# Designing a minibinder against a MobC family relaxosome protein

The target is a MobC family plasmid mobilization relaxosome protein from Acetobacteraceae.

Target sequence: MSDWKQIKVRMPEDYFIKAKLYAKDKKVFLSELCRLSLYDYMHNGEHIGPQLNAIRRELSAIGNNINQIARHLNSGQDAELTDDIKDKLEDMRIDLKRVLKKTWH

Starting binder sequence: SKKKKKKRKELAEYILDMLDEIIEEFEEMDDDDDEEAKEKKKEIVKAYKKYRKKVLSKPEKSILKVALKLFEFLAVSISFYIFFLILSSKN

In silico complex, binder last:
Amino acid sequence: MSDWKQIKVRMPEDYFIKAKLYAKDKKVFLSELCRLSLYDYMHNGEHIGPQLNAIRRELSAIGNNINQIARHLNSGQDAELTDDIKDKLEDMRIDLKRVLKKTWH
Amino acid sequence: SKKKKKKRKELAEYILDMLDEIIEEFEEMDDDDDEEAKEKKKEIVKAYKKYRKKVLSKPEKSILKVALKLFEFLAVSISFYIFFLILSSKN
Repeated sequence: MSDWKQIKVRMPEDYFIKAKLYAKDKKVFLSELCRLSLYDYMHNGEHIGPQLNAIRRELSAIGNNINQIARHLNSGQDAELTDDIKDKLEDMRIDLKRVLKKTWH
Repeated sequence: SKKKKKKRKELAEYILDMLDEIIEEFEEMDDDDDEEAKEKKKEIVKAYKKYRKKVLSKPEKSILKVALKLFEFLAVSISFYIFFLILSSKN
């Protein structure tokens, strides 16, 4: 079991709903959004160099591709492995591998 | 139809093969001899293997969605792990 600790954070209901919807839109759990935001604030709002910004961009690109594939599947069209879906999956693979490589500096 | 069902399963297997390669690279990644990072890595790998085992047993209608959710899980988990490493090295 890891050394993770819990904190309890209270906020106005309308702000909580907005934060929850924002986290859903960005494809992260609300708790992960809170951790990232706290880390960012503790470093004076600097996004801790270009590496963290690049990772955010790669995650956003992956999320966009996932959404596009999901919309294709939900539209009632056949879930076939088309060249377009293969291209999106390959883009996602490349993006995630870039995220991996940024930690070996 | 059977043809559509077979294609959906094949696409899900394609996604899982990509993710298996990525998880292997993640396991080999340097954790800077940080014991907390080693534990976080193990937890992510364990969770991936647990969910991966269940993907191909899902109904044909949902199998692709579940495979994509697993991709999303791994992408987010690895990204936060890397955030942790970067923030820990900035002490």

Every structure and binding outcome here comes from computation, and nothing has been measured.

## Binder position 71 and the helices around it

How should a candidate with F to I at position 71 rank against the starting binder in predicted binding?

Result: About level, so the starting binder remains the parent sequence. F71, in binder helix 3, rests against target I62, M92 and L96. Isoleucine keeps M92 and trades the others for I66, and that new hydrophobic contact may offset the loss of the ring.

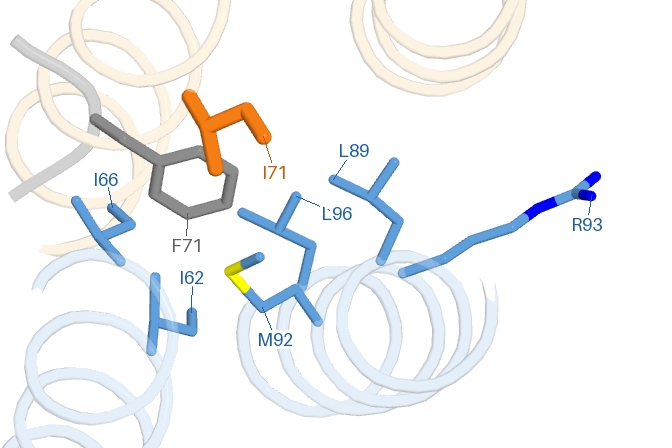
F to I at position 71 near target I62, I66, M92 and L96, with the old side chain gray, the new one orange and target residues blue. These views use one predicted model apiece and draw its polar contacts as dashes; a bond that most other predictions lack is treated as absent in the text.

Should I expect M to I at position 18, with K to W at position 65, to boost binding?

Result: Yes, a boost is predicted, and this candidate becomes the parent sequence. In helix 1, I18 meets target L89 and R93 just as methionine does. In helix 3, K65 has no lasting contact, whereas W65 grazes target I66 and A70. A less flexible side chain at 18 or extra nonpolar surface at 65 could help, but their effects cannot be separated.

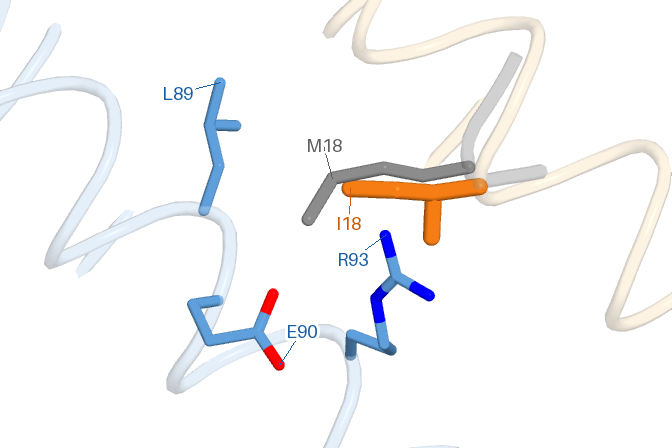
M to I at position 18, beside target L89, E90 and R93.

I need predicted binding at least as good as the parent sequence's. Does I to W at position 18, with I to Y at position 82, clear that bar?

Result: No, it falls far short. In the parent sequence, I18 lies against target L89 and R93, and I82 against V99 and W104. The candidate has no reliable modelled placement, so crowding by either ring is only a guess.

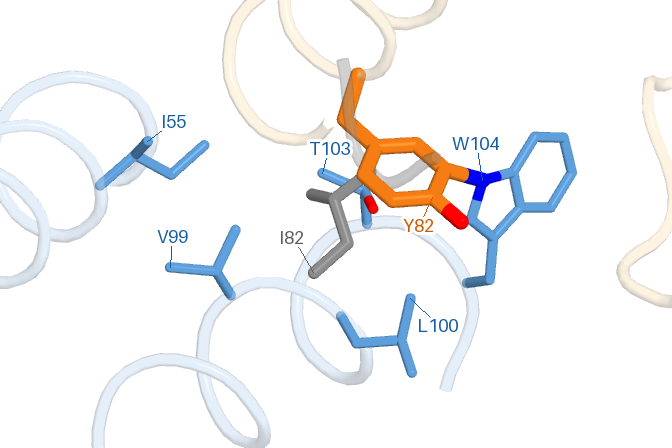
I to Y at position 82, with target I55, V99, T103 and W104.

Is L to T at position 11, with F to Y at position 71, predicted to enhance affinity, reduce it or leave it unchanged?

Result: Affinity-reducing, by prediction. L11 in helix 1 covers target T82, I85 and K86, while threonine instead hydrogen-bonds to the backbone of A79 and L81. Y71 keeps target M92, exchanges I62 and L96 for L89, and bonds to the backbone of R93. The new polar contacts apparently do not repay the lost packing.

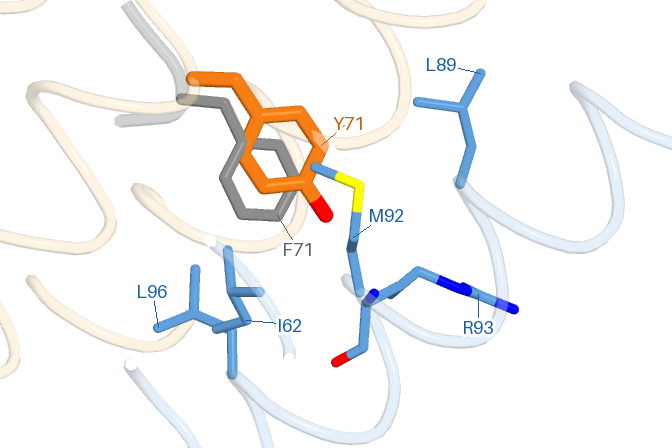
F to Y at position 71, among target I62, L89, M92, R93 and L96.

Where should F to Y at position 71, on its own, rank against the parent sequence?

Result: Far below it in predicted binding. Tyrosine keeps target I62, M92 and L96 and adds hydrogen bonds to the backbone of M92 and R93. Burying a hydroxyl in this oily site may cost more than those bonds return. The contacts do not explain why the drop is milder alongside T11.

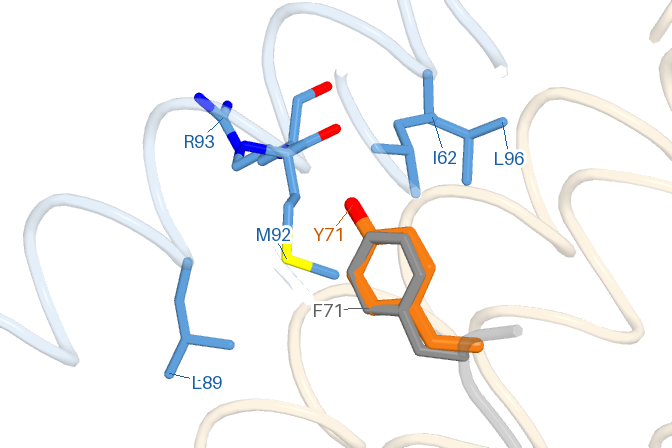
F to Y at position 71, with target I62, M92, R93 and L96.

## The outer parts of the interface

Should I expect a binding boost from E to Y at position 25 and L to M at position 64?

Result: No, expect a large decline. In the parent sequence, E25 forms a salt bridge with target K97, and L64 touches target L73. Tyrosine cannot supply that negative charge, but the candidate's position is too uncertain to blame either mutation.

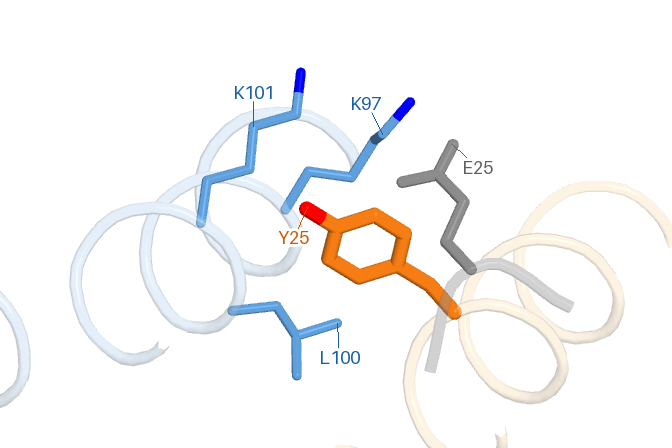
E to Y at position 25, near target K97, L100 and K101.

Does F to Y at position 71, with L to K at position 87, at least match the parent sequence?

Result: No, its predicted binding falls well short, and no dependable complex emerges. Binder L87 has no stable target contact to lose, while F71 sits among target I62, M92 and L96. Y71 alone already brings a large drop, so the lysine need not be responsible.

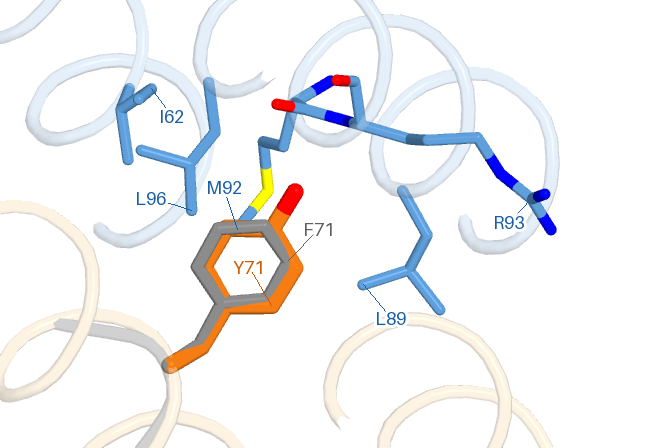
F to Y at position 71, overlaid on the earlier design's pose near target I62, M92 and L96.

How would you categorise the predicted effect on affinity of E to S at position 25?

Result: Affinity-reducing, in the model. The salt bridge to target K97 disappears, and the short, neutral serine only brushes L100. Binder A75 and I82 pick up target I62 and I55, yet the candidate still ranks lower, which suggests that the charge pair matters.

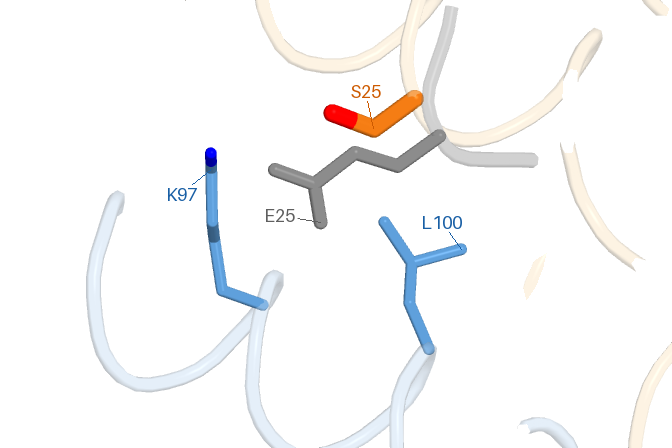
E to S at position 25, beside target K97 and L100.

How should Y to W at position 14, with F to Y at position 83, rank against the parent sequence?

Result: Far below it in predicted binding. Binder Y14 normally rests on target K86 and L89, and F83 on L52 and I55. A larger ring or a hydroxyl next to nonpolar residues could be at fault, but without a trustworthy pose neither can be singled out.

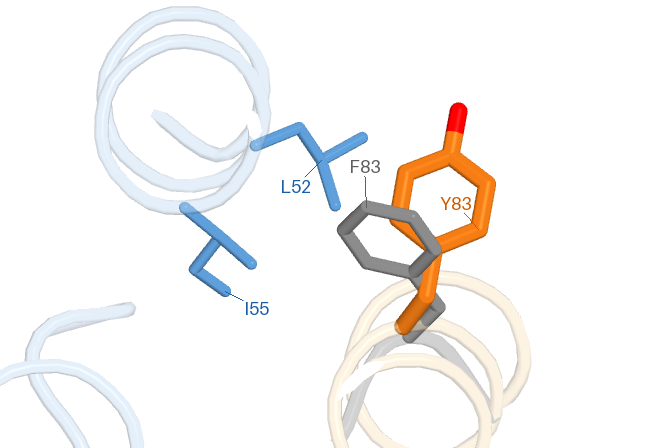
F to Y at position 83, overlaid on the earlier design's pose beside target L52 and I55.

## The contact faces of helices 1 and 3

Is A to L at position 75 likely to boost binding?

Result: No, a decline is predicted. A75, midway along helix 3, touches target L96, whereas leucine reaches L59 and I62. The binder shifts, losing the salt bridge from E25 to target K97 and the contact from V99 of the target to binder I82. Despite new contacts elsewhere, the site seems to lack room for leucine.

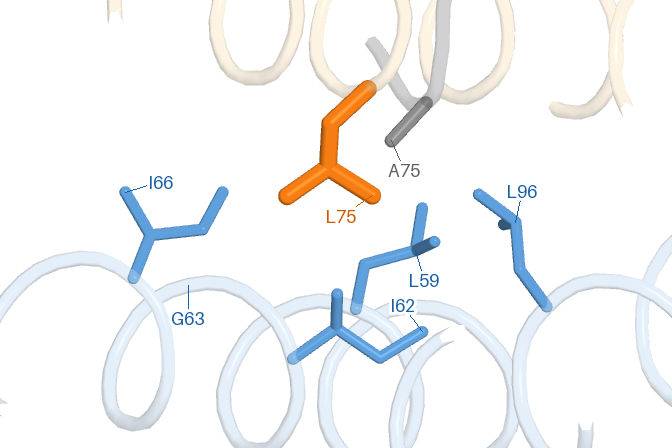
A to L at position 75, with target L59, I62, I66 and L96.

I want to preserve predicted binding. Does L to K at position 11, with Y to F at position 14, manage that?

Result: No, it misses by a wide margin and cannot be placed with confidence. Lysine puts a positive charge where leucine meets target T82, I85 and K86, which could repel K86. Phenylalanine removes the hydroxyl from the ring lying on target K86 and L89. Either mutation may contribute.

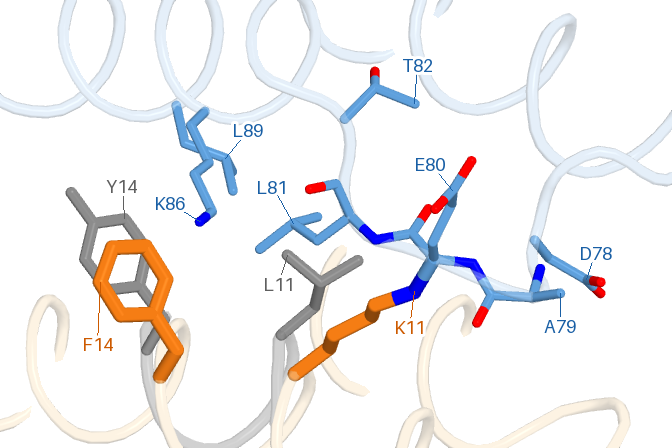
L to K at position 11 and Y to F at position 14, near target L81, T82, K86 and L89.

In predicted affinity, is E to V at position 21, with I to V at position 22, enhancing, reducing or neutral?

Result: Predicted to be strongly affinity-reducing. Binder E21 forms salt bridges with target R93 and K97, and I22 touches L96. Valine removes the charge at one position and shortens the other, though the unreliable pose leaves the cause open.

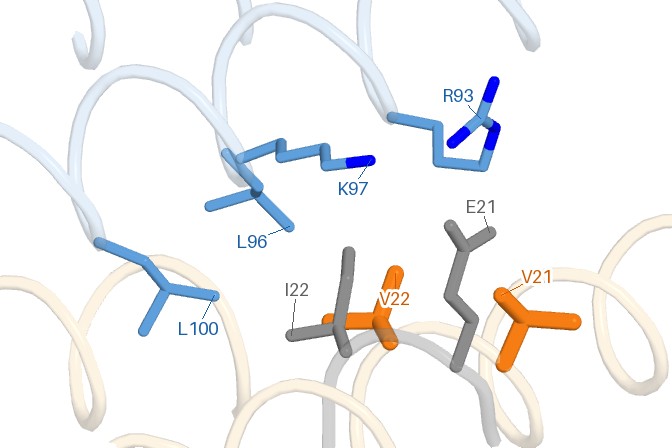
E to V at position 21 and I to V at position 22, facing target R93, L96, K97 and L100.

Where does L to W at position 68, with I to Y at position 78, stand against the parent sequence?

Result: Far below it in predicted binding. In helix 3, L68 contacts target I69, and I78 contacts L100. Both replacements are bulky rings that might push the helices apart, but there is no convincing modelled complex to confirm this.

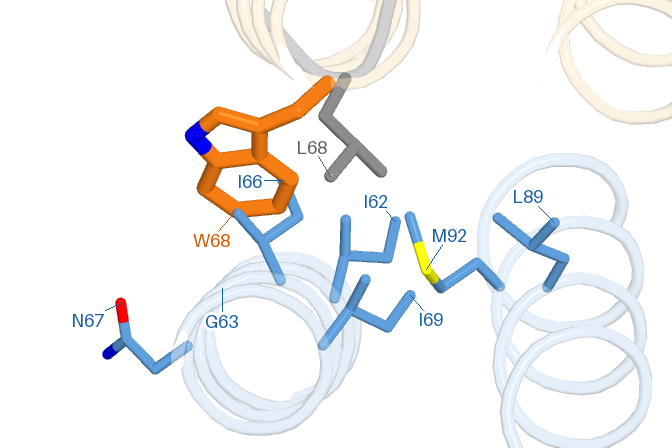
L to W at position 68, overlaid on the earlier design's pose near target I62, I66 and I69.

## The end of helix 3 and the patch around target L89

Should I expect I to V at position 82, with K to T at position 90, to boost binding?

Result: Yes, a boost is likely according to the model, and this becomes the parent sequence. V82 keeps target V99 and exchanges W104 for I55. T90 settles against target I48, where lysine has no persistent contact. Binder A75 also gains target I62, although F71 loses L96. Shorter side chains may seat the helix better, but neither mutation is tested alone.

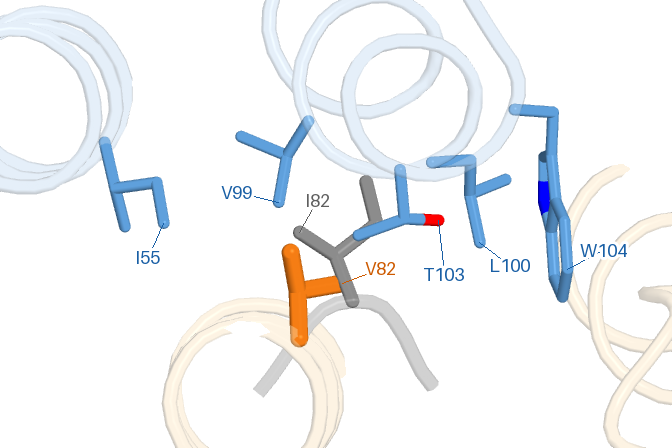
I to V at position 82, with target I55, V99, T103 and W104.

Does F to L at position 71 clear the bar set by the parent sequence?

Result: No, it is predicted to fall far short. Leucine keeps target M92 and trades I62 for I66, while binder A75 and I78 both lose target L96. Isoleucine makes the same contacts at 71 without penalty in the starting binder, so side-chain shape or the changed background may matter. The contacts alone do not settle it.

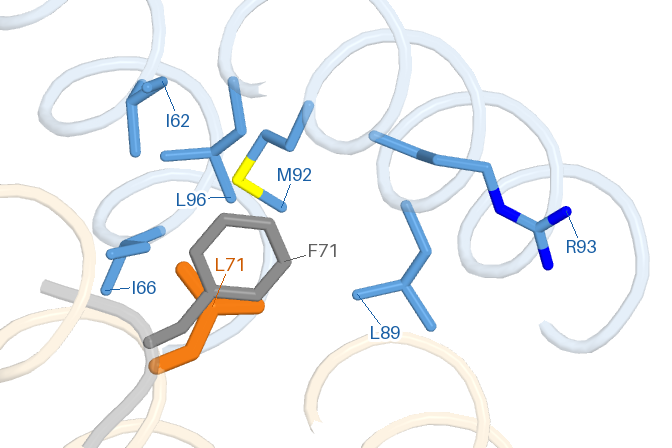
F to L at position 71, among target I62, I66, M92 and L96.

Which predicted category fits I to A at position 15: affinity-enhancing, affinity-reducing or affinity-neutral?

Result: Affinity-enhancing, by prediction, so this candidate is the new parent sequence. Alanine still touches target L89. Earlier in helix 1, R8 gains a salt bridge with target D78, and K4 reaches A79. The smaller side chain may let this helix settle more favorably, even though F71 and A75 give up target I62 and L96.

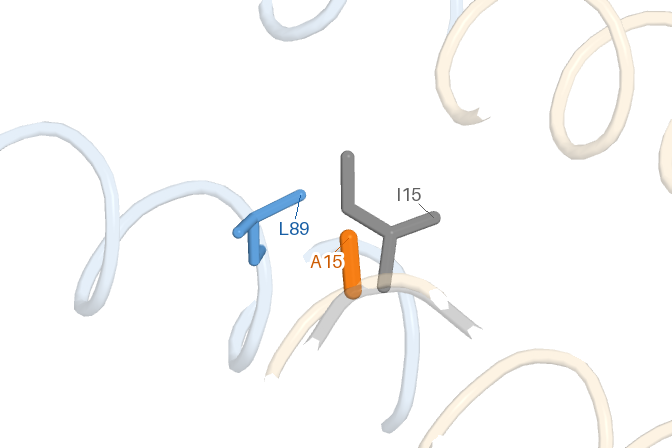
I to A at position 15, beside target L89.

How should I to W at position 18 rank against the parent sequence?

Result: Far below it in predicted binding, so the mutation is dropped. Tryptophan keeps target L89 and R93 and adds E90, but binder Y14 loses L89 and its hydrogen bond to E90. The large ring appears to disturb its neighbor, and it may also contribute to the earlier decline alongside Y82.

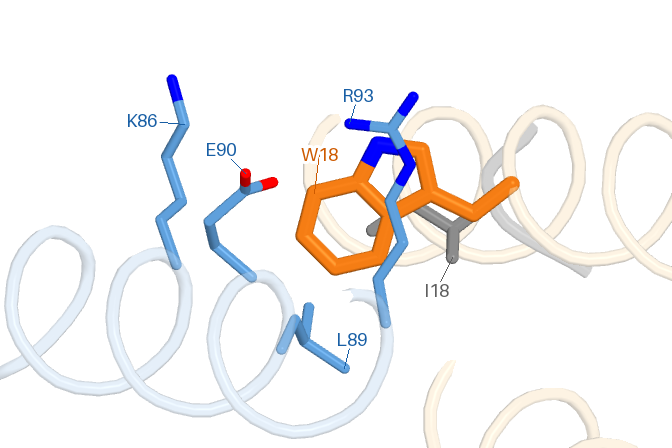
I to W at position 18, with target K86, L89, E90 and R93.

## The whole interface

Which design is best overall?

It is the candidate that adds A15 to I18, W65, V82 and T90. Its predicted binding is far better than the starting binder's, and its interface is modelled with confidence.

Final sequence: SKKKKKKRKELAEYALDILDEIIEEFEEMDDDDDEEAKEKKKEIVKAYKKYRKKVLSKPEKSILWVALKLFEFLAVSISFYVFFLILSSTN

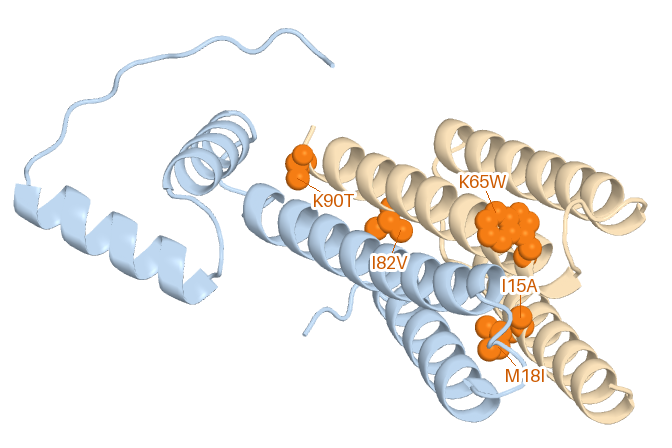
The final complex, with the target pale blue, the binder pale orange and side chains that differ from the start as orange spheres.

What does this target want from a binder?

The predictions favor two helices with closely fitted, largely nonpolar faces. On helix 1, that means leucine at 11 against target T82, I85 and K86, and Y14, a small A15 and a medium-sized I18 around target L89. Acidic E21 and E25 pair with the target's basic R93 and K97 patch, while R8 pairs with target D78.

On helix 3, the predictions favor phenylalanine at 71 against target L89 and M92, and alanine at 75 against I62. L68, I78 and F83 supply further hydrophobic contact. W65 near target A70 and L73, V82 near I55 and V99, and T90 near I48 are also favored, though each arrives with a partner mutation.

The clearest things to avoid, by prediction, are tyrosine or leucine at 71, tryptophan at 18, leucine at 75 and loss of the acid at 25. Paired mutations also caution against polar residues at 11 and large rings at 68, 78 or 82. An added contact or hydrogen bond does not by itself improve predicted binding.